# Fitting a minibinder to a YdhG-like domain

A binder for this site has to solve a problem of mixed chemistry. The target, a YdhG-like domain-containing protein from Actinomycetes, presents strands with aromatic and small side chains, bordered by loops rich in charged ones. Covering the nonpolar surface means also accommodating the charges beside it. All structures and binding effects described here are predicted by computation, not measured.

Target sequence: MPQKKTDATATALAKIAEWKDPYREIGERIHRVILDAVPELAPKMYYGAPGYAIGGQPPVLIFFRLDDDTFSLGLTEKAHHEVEEGSPHRLMQAAWVLTGIDDATEARIAEIVRRAVR

Starting design, a 66-residue minibinder: SEEEDDEEGNDEGAIDFLLFAKRLPDSRIAVKILTNFIKKYGHKMSPEVLALFRKELRKRIREVLQ

Modelled complex:
């Protein structure tokens, strides 16, 4: 068992734990959503924030960060940037600002994550 | 190892972050994120890449002020 993956998970969770609610809860839920959606992903810190990479090895594909009171989720250029099937718009989106978390938001993030690693 | 630190210490990683920032829909948020990133990581960027960050930051500041 790679000690590096275990340390990276602990590091990502520790970063999330530093955040005040509601951002801590948002981070904890998104962490779970990402790993449940694509089990091949593992944490890899990305510019001081939780990131996720296949096997925990660069390049990071997905990350989220808290800057003061702004929570954002992003895809790197190494991820696949595909518009959701059936979307009513043709926006190719790879950066989102979150104001909260709920089941619908989690479902959207899971779909974004699955597409990002195709 | 030092190879993993290179992802955050090179121009390619910084450019990837800039592209994320360019996709942020709210210019006030983009200004905040770009300002903080330049402050913390600008010294690891080549002058050329730092100039790209500053150009985007100026654009976003202008959008906020309009």

The binder meets the target through its N-terminal loop, two helices and the turn between them. Each step alters the running best and is judged against it.

## Helix 1 and the surface near target E77

Step 1 is R23T. In helix 1 of the binder, R23 forms a salt bridge with target E77 and rests against A94. The substitution is evaluated for its effect on binding, and the predicted call is unfavorable. T23 touches target Q93 and A94 and hydrogen bonds to the backbone of A94 and A95, but the salt bridge is gone, and binder D16 now lies near the like charge of E77. The new hydrogen bonds apparently do not repay the loss of arginine's charge and reach.

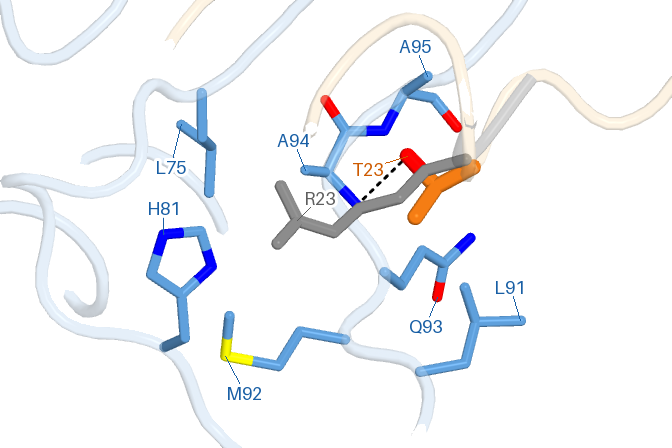
R23T near target Q93, A94 and A95, with the old side chain in gray, the new one in orange and target residues in blue. Throughout, dashed lines are the polar contacts of just the one model drawn; some don't hold up in repeat predictions, and the text doesn't count them.

Step 2 is D16Y. Binder D16, also in helix 1, lies against target E77 and pairs with K78. Versus the running best, the variant is probably a much weaker binder. It has no reliable modelled pose, so its contacts cannot be read. Losing the charge pair and forcing a large ring into a polar spot are both plausible causes.

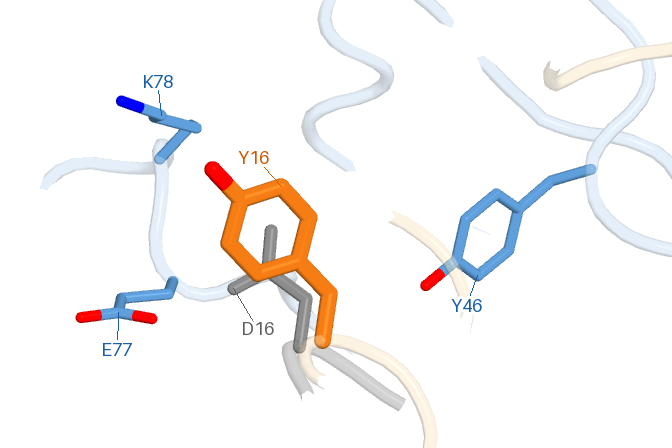
D16Y with target Y46, E77 and K78.

Step 3, D16P, replaces the same partner of target K78 with proline. The model indicates severely impaired binding, again without a trustworthy pose. Proline lacks the backbone NH that a helix uses for hydrogen bonding, which may add to the damage. Both replacements remove the carboxylate, suggesting that the charge matters, although neither is a gentle test.

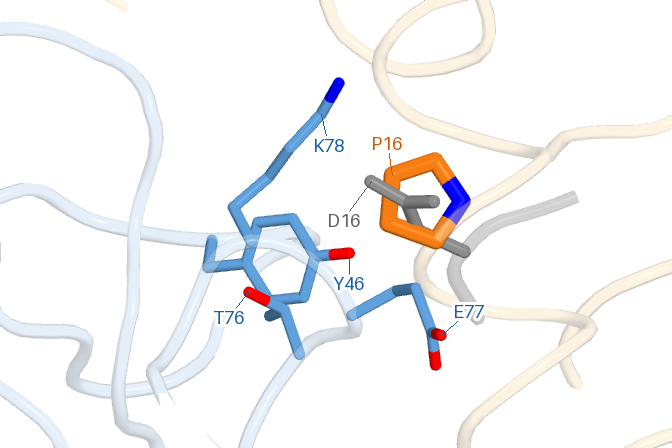
D16P with target Y46, T76, E77 and K78.

Step 4 combines F20L and R23A. Binder F20 sits on target F63, G74 and A95, one helical turn from R23 and its contacts with E77 and A94. The predicted call on the pair is strongly unfavorable, and the complex cannot be placed with confidence. An aromatic ring and a salt bridge disappear together, so this step alone cannot divide the blame.

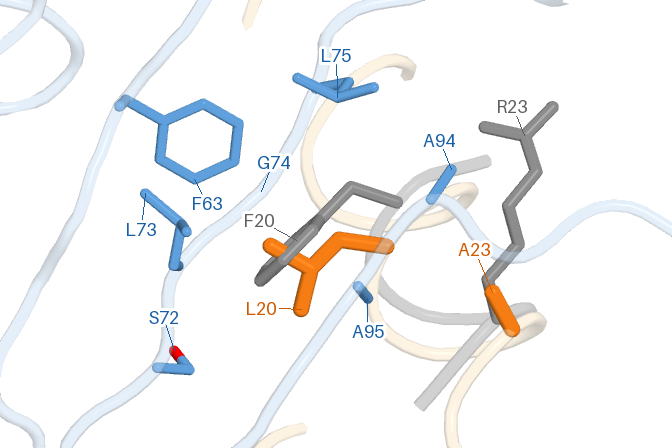
F20L and R23A with target F63, G74, A94 and A95.

## The binder's contacts around target Y47

Step 5 is E7H. E7, in the binder's N-terminal loop, only grazes target K44, Y47 and V60. The variant is probably about as good a binder as the running best. H7 makes no persistent contact, so there seems to be little here to lose and nothing gained. The starting design remains the running best.

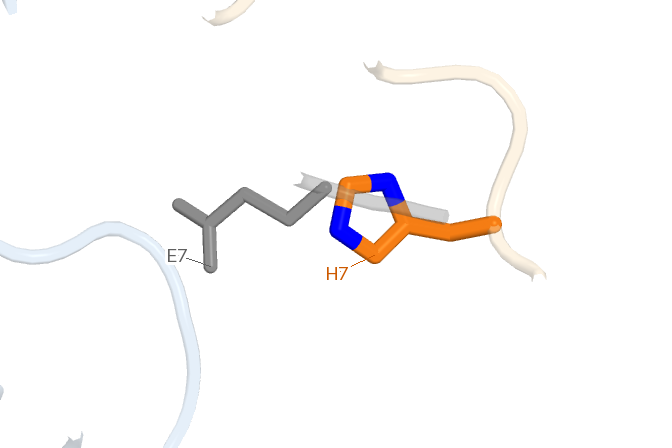
E7H, with the old binder laid onto the new pose and no target residue near enough to draw.

Step 6 pairs E8V with G13S. Binder E8, in the loop, leans on target Y47 and hydrogen bonds to its backbone, while G13 in helix 1 bonds to Y47 through its own backbone. The model points to improved binding, and both substitutions are carried forward.

V8 stays against Y47, S13 hydrogen bonds to it, and binder D5 gains contact with target M45 and bonds to the backbone of Y47 and G48. Valine offers the ring a nonpolar neighbor, and serine adds a hydroxyl while reducing backbone flexibility. Either could help, and neither is tested alone.

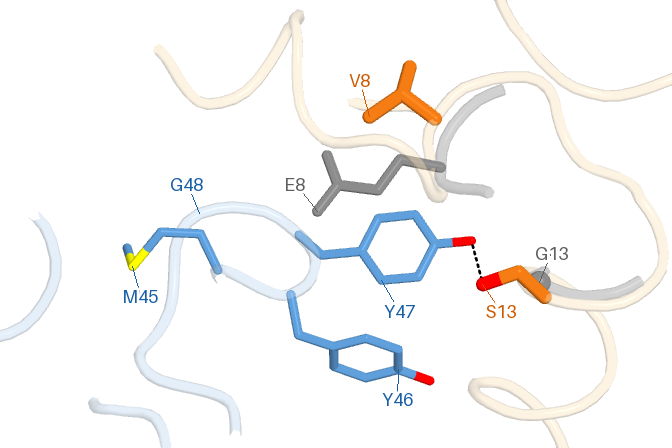
E8V and G13S with target M45, Y46, Y47 and G48.

Step 7 is Y41W. From helix 2, binder Y41 presses on target Y47 and hydrogen bonds to its backbone. The predicted effect on binding is favorable, and the variant becomes the running best.

W41 keeps the packing without the hydrogen bond, so its broader ring may be worth more than the hydroxyl. Other contacts shift too, which makes that reading tentative. Binder N36 gains a hydrogen bond to target D67 and D5 one to the Y46 backbone, while binder F17 leaves Y47 and K40 approaches the like charge of target K15.

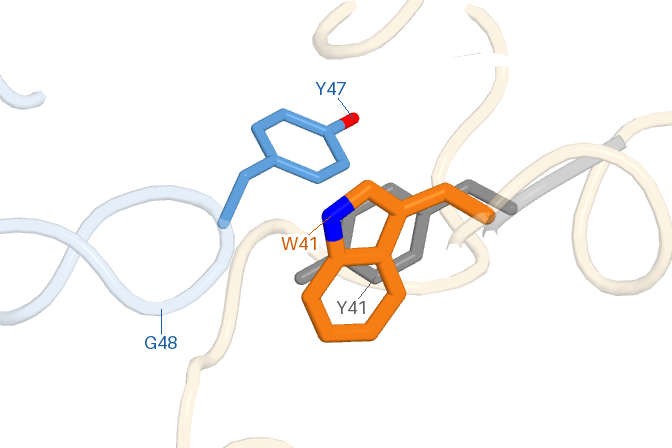
Y41W with target Y47 and G48.

## The target's strands and their borders

Step 8 is R23H, at the binder arginine that pairs with target E77. Versus the running best, this is probably the weaker binder. H23 lies against target M92 and A94 and hydrogen bonds to the M92 backbone, while binder D5 loses its contacts with Y46 and Y47. Like threonine, histidine finds a backbone partner but forms no salt bridge, which supports a preference for a long, positive side chain.

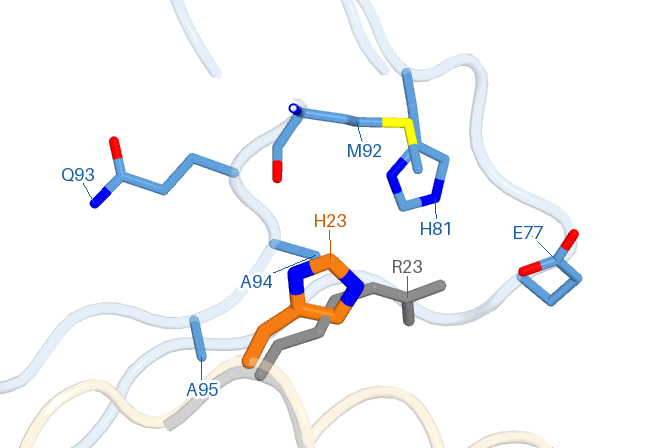
R23H with target E77, M92, A94 and A95.

Step 9 is I33W. Binder I33, in helix 2, rests on target D67. The model predicts greatly impaired binding and gives no dependable pose. Tryptophan may simply be too large for the space where the helix meets this strand.

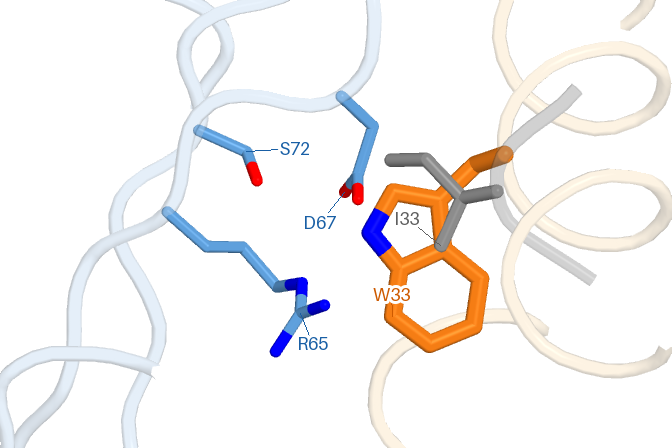
I33W with target R65, D67 and S72.

Step 10 is F20L by itself, changing the binder ring that covers target F63, G74 and A95. The predicted call is strongly unfavorable, with no convincing placement of the binder. This substitution could therefore account for step 4 without R23A. Glycine and alanine leave a shallow floor on the target, which a flat ring probably covers better than a branched leucine, even though both are hydrophobic.

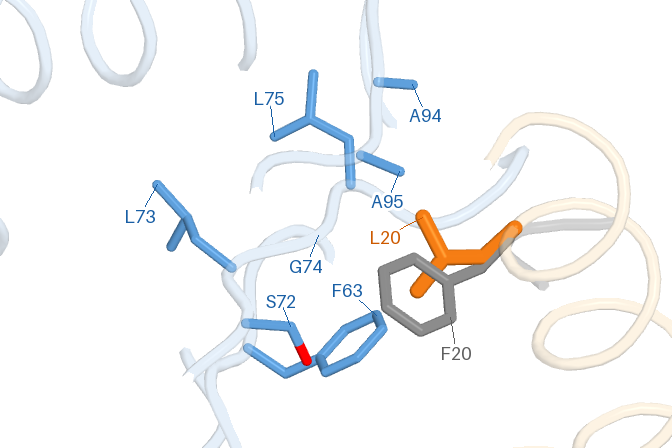
F20L laid onto the earlier design's pose, with target F63, S72, G74 and A95.

Step 11 combines E7D and K32M. In the running best, binder E7 touches target Y46 and Y47 and bonds to Y47 through its own backbone. K32, in helix 2, lies along target D67 and D68, pairs with D69 and hydrogen bonds to T70. The variant is probably an equally good binder, and neither substitution is kept.

D7 preserves the contacts of E7. M32 packs against D67, D68 and T70 without lysine's polar bonds, and binder N36 loses its bond to D67. The exposed salt bridge to D69 may be worth little, though new bonds from binder S13 and F17 to target Y46 could mask a cost.

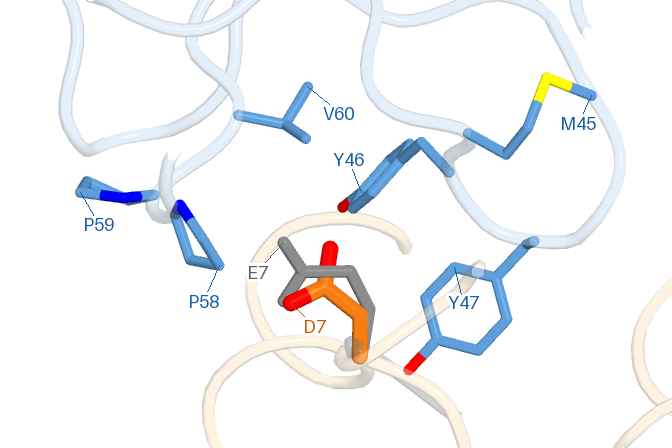
E7D with target Y46, Y47, P58 and V60.

Step 12 is N36Y. Binder N36, in helix 2, hydrogen bonds to target D67. The model indicates sharply impaired binding, and no reliable pose emerges. Since step 11 loses that bond without a net predicted penalty, bulk is the likelier cause. As with I33W, a large ring seems to fit poorly beside D67.

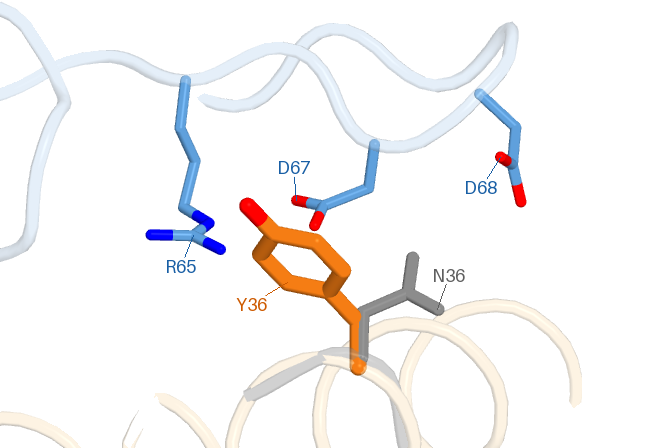
N36Y laid onto the earlier design's pose, with target R65, D67 and D68.

Step 13 is F17K. Binder F17, in helix 1, lies on target F63 and R65. The predicted call is heavily unfavorable, and the pose is too uncertain to interpret. Lysine removes an aromatic surface and would put a positive charge beside R65, and either could unsettle the interface.

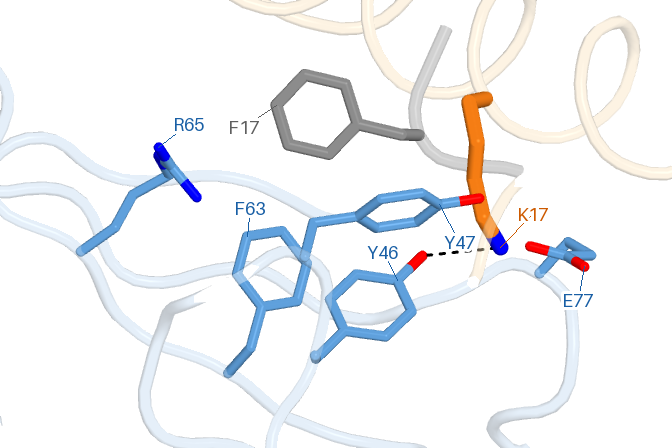
F17K with target Y46, Y47, F63 and R65.

## The rim of the interface

Step 14 is D5P. In the binder's loop, D5 touches target Y46 and hydrogen bonds to the backbone of Y46 and Y47. Versus the running best, the variant is probably the weaker binder. P5 makes only a backbone hydrogen bond to target K44, and binder D6 loses its salt bridge to K44 and its contact with P58. Proline's rigidity may restrict how the loop settles on the target.

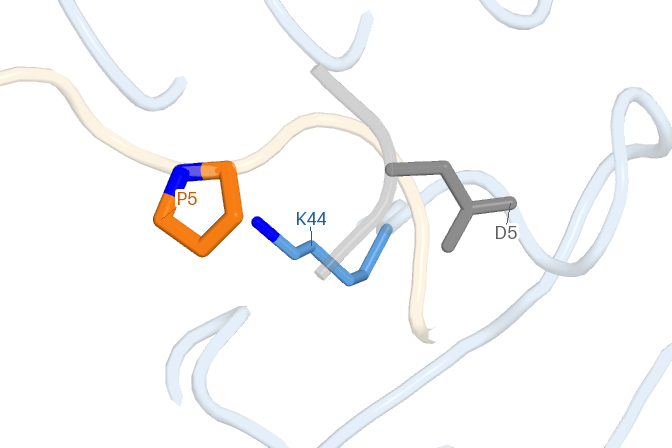
D5P beside target K44, with the old binder laid onto the new pose.

Step 15 is L19F. Binder L19, in helix 1, touches target E77. The model predicts improved binding, and this variant becomes the running best.

F19 spreads across target T76, E77, H81 and A94, probably covering surface that leucine cannot reach. The loop also rearranges, with binder D6 meeting target M45 and E7 making a backbone bond to it. D5 gives up its bonds to Y46 and Y47, so those particular bonds appear replaceable.

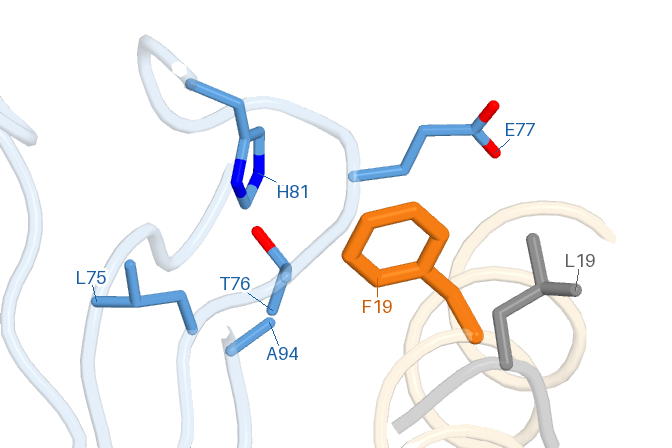
L19F with target T76, E77, H81 and A94.

Step 16 is D6N. Binder D6 now rests against target M45. The predicted call is neutral, and the substitution is not kept. N6 only brushes target K44, and binder E7 loses its contacts with M45, P59 and V60. The contacts do not explain the unchanged result, though this loop may have several comparable arrangements.

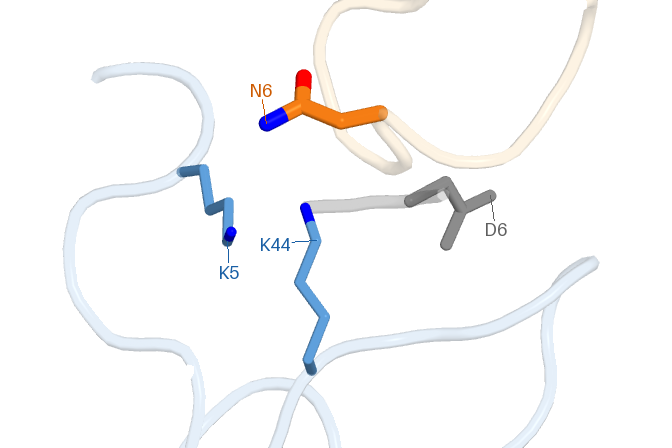
D6N near target K5 and K44, with the old binder laid onto the new pose.

## The interface as a whole

The best design overall comes from step 15 and carries E8V, G13S, L19F and Y41W. It is predicted to bind far better than the start, with a confidently modelled interface.

Final sequence: SEEEDDEVGNDESAIDFLFFAKRLPDSRIAVKILTNFIKKWGHKMSPEVLALFRKELRKRIREVLQ

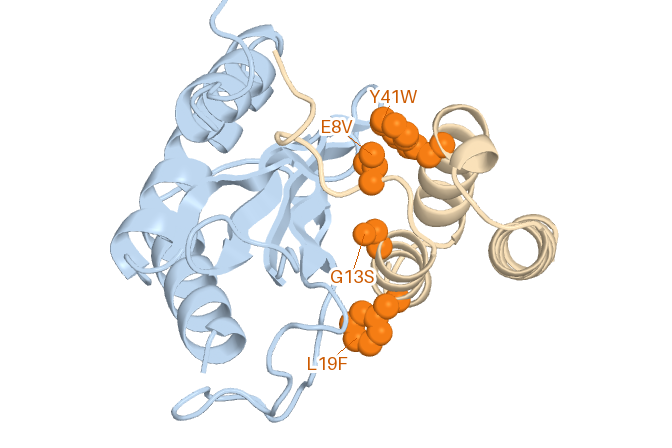
The final complex, with the target in pale blue, the binder in pale orange and side chains that differ from the start as orange spheres.

The predictions favor an aromatic face on binder helix 1: F17 against target Y46, F63 and R65, F20 over F63, G74 and A95, and F19 beside T76 and H81. Target Y47 forms another anchor, favoring tryptophan over tyrosine at binder position 41, and V8 and S13 as a pair.

Around these contacts, they favor keeping D16 opposite target K78 and arginine at position 23, although its salt bridge to E77 is absent from the final model. Binder positions 6 and 7 tolerate the polar replacements tried, and position 32 accepts methionine alongside E7D. The changes the predictions advise against are leucine at 20, lysine at 17, threonine or histidine at 23, proline at 5 or 16, and large rings at 16, 33 or 36.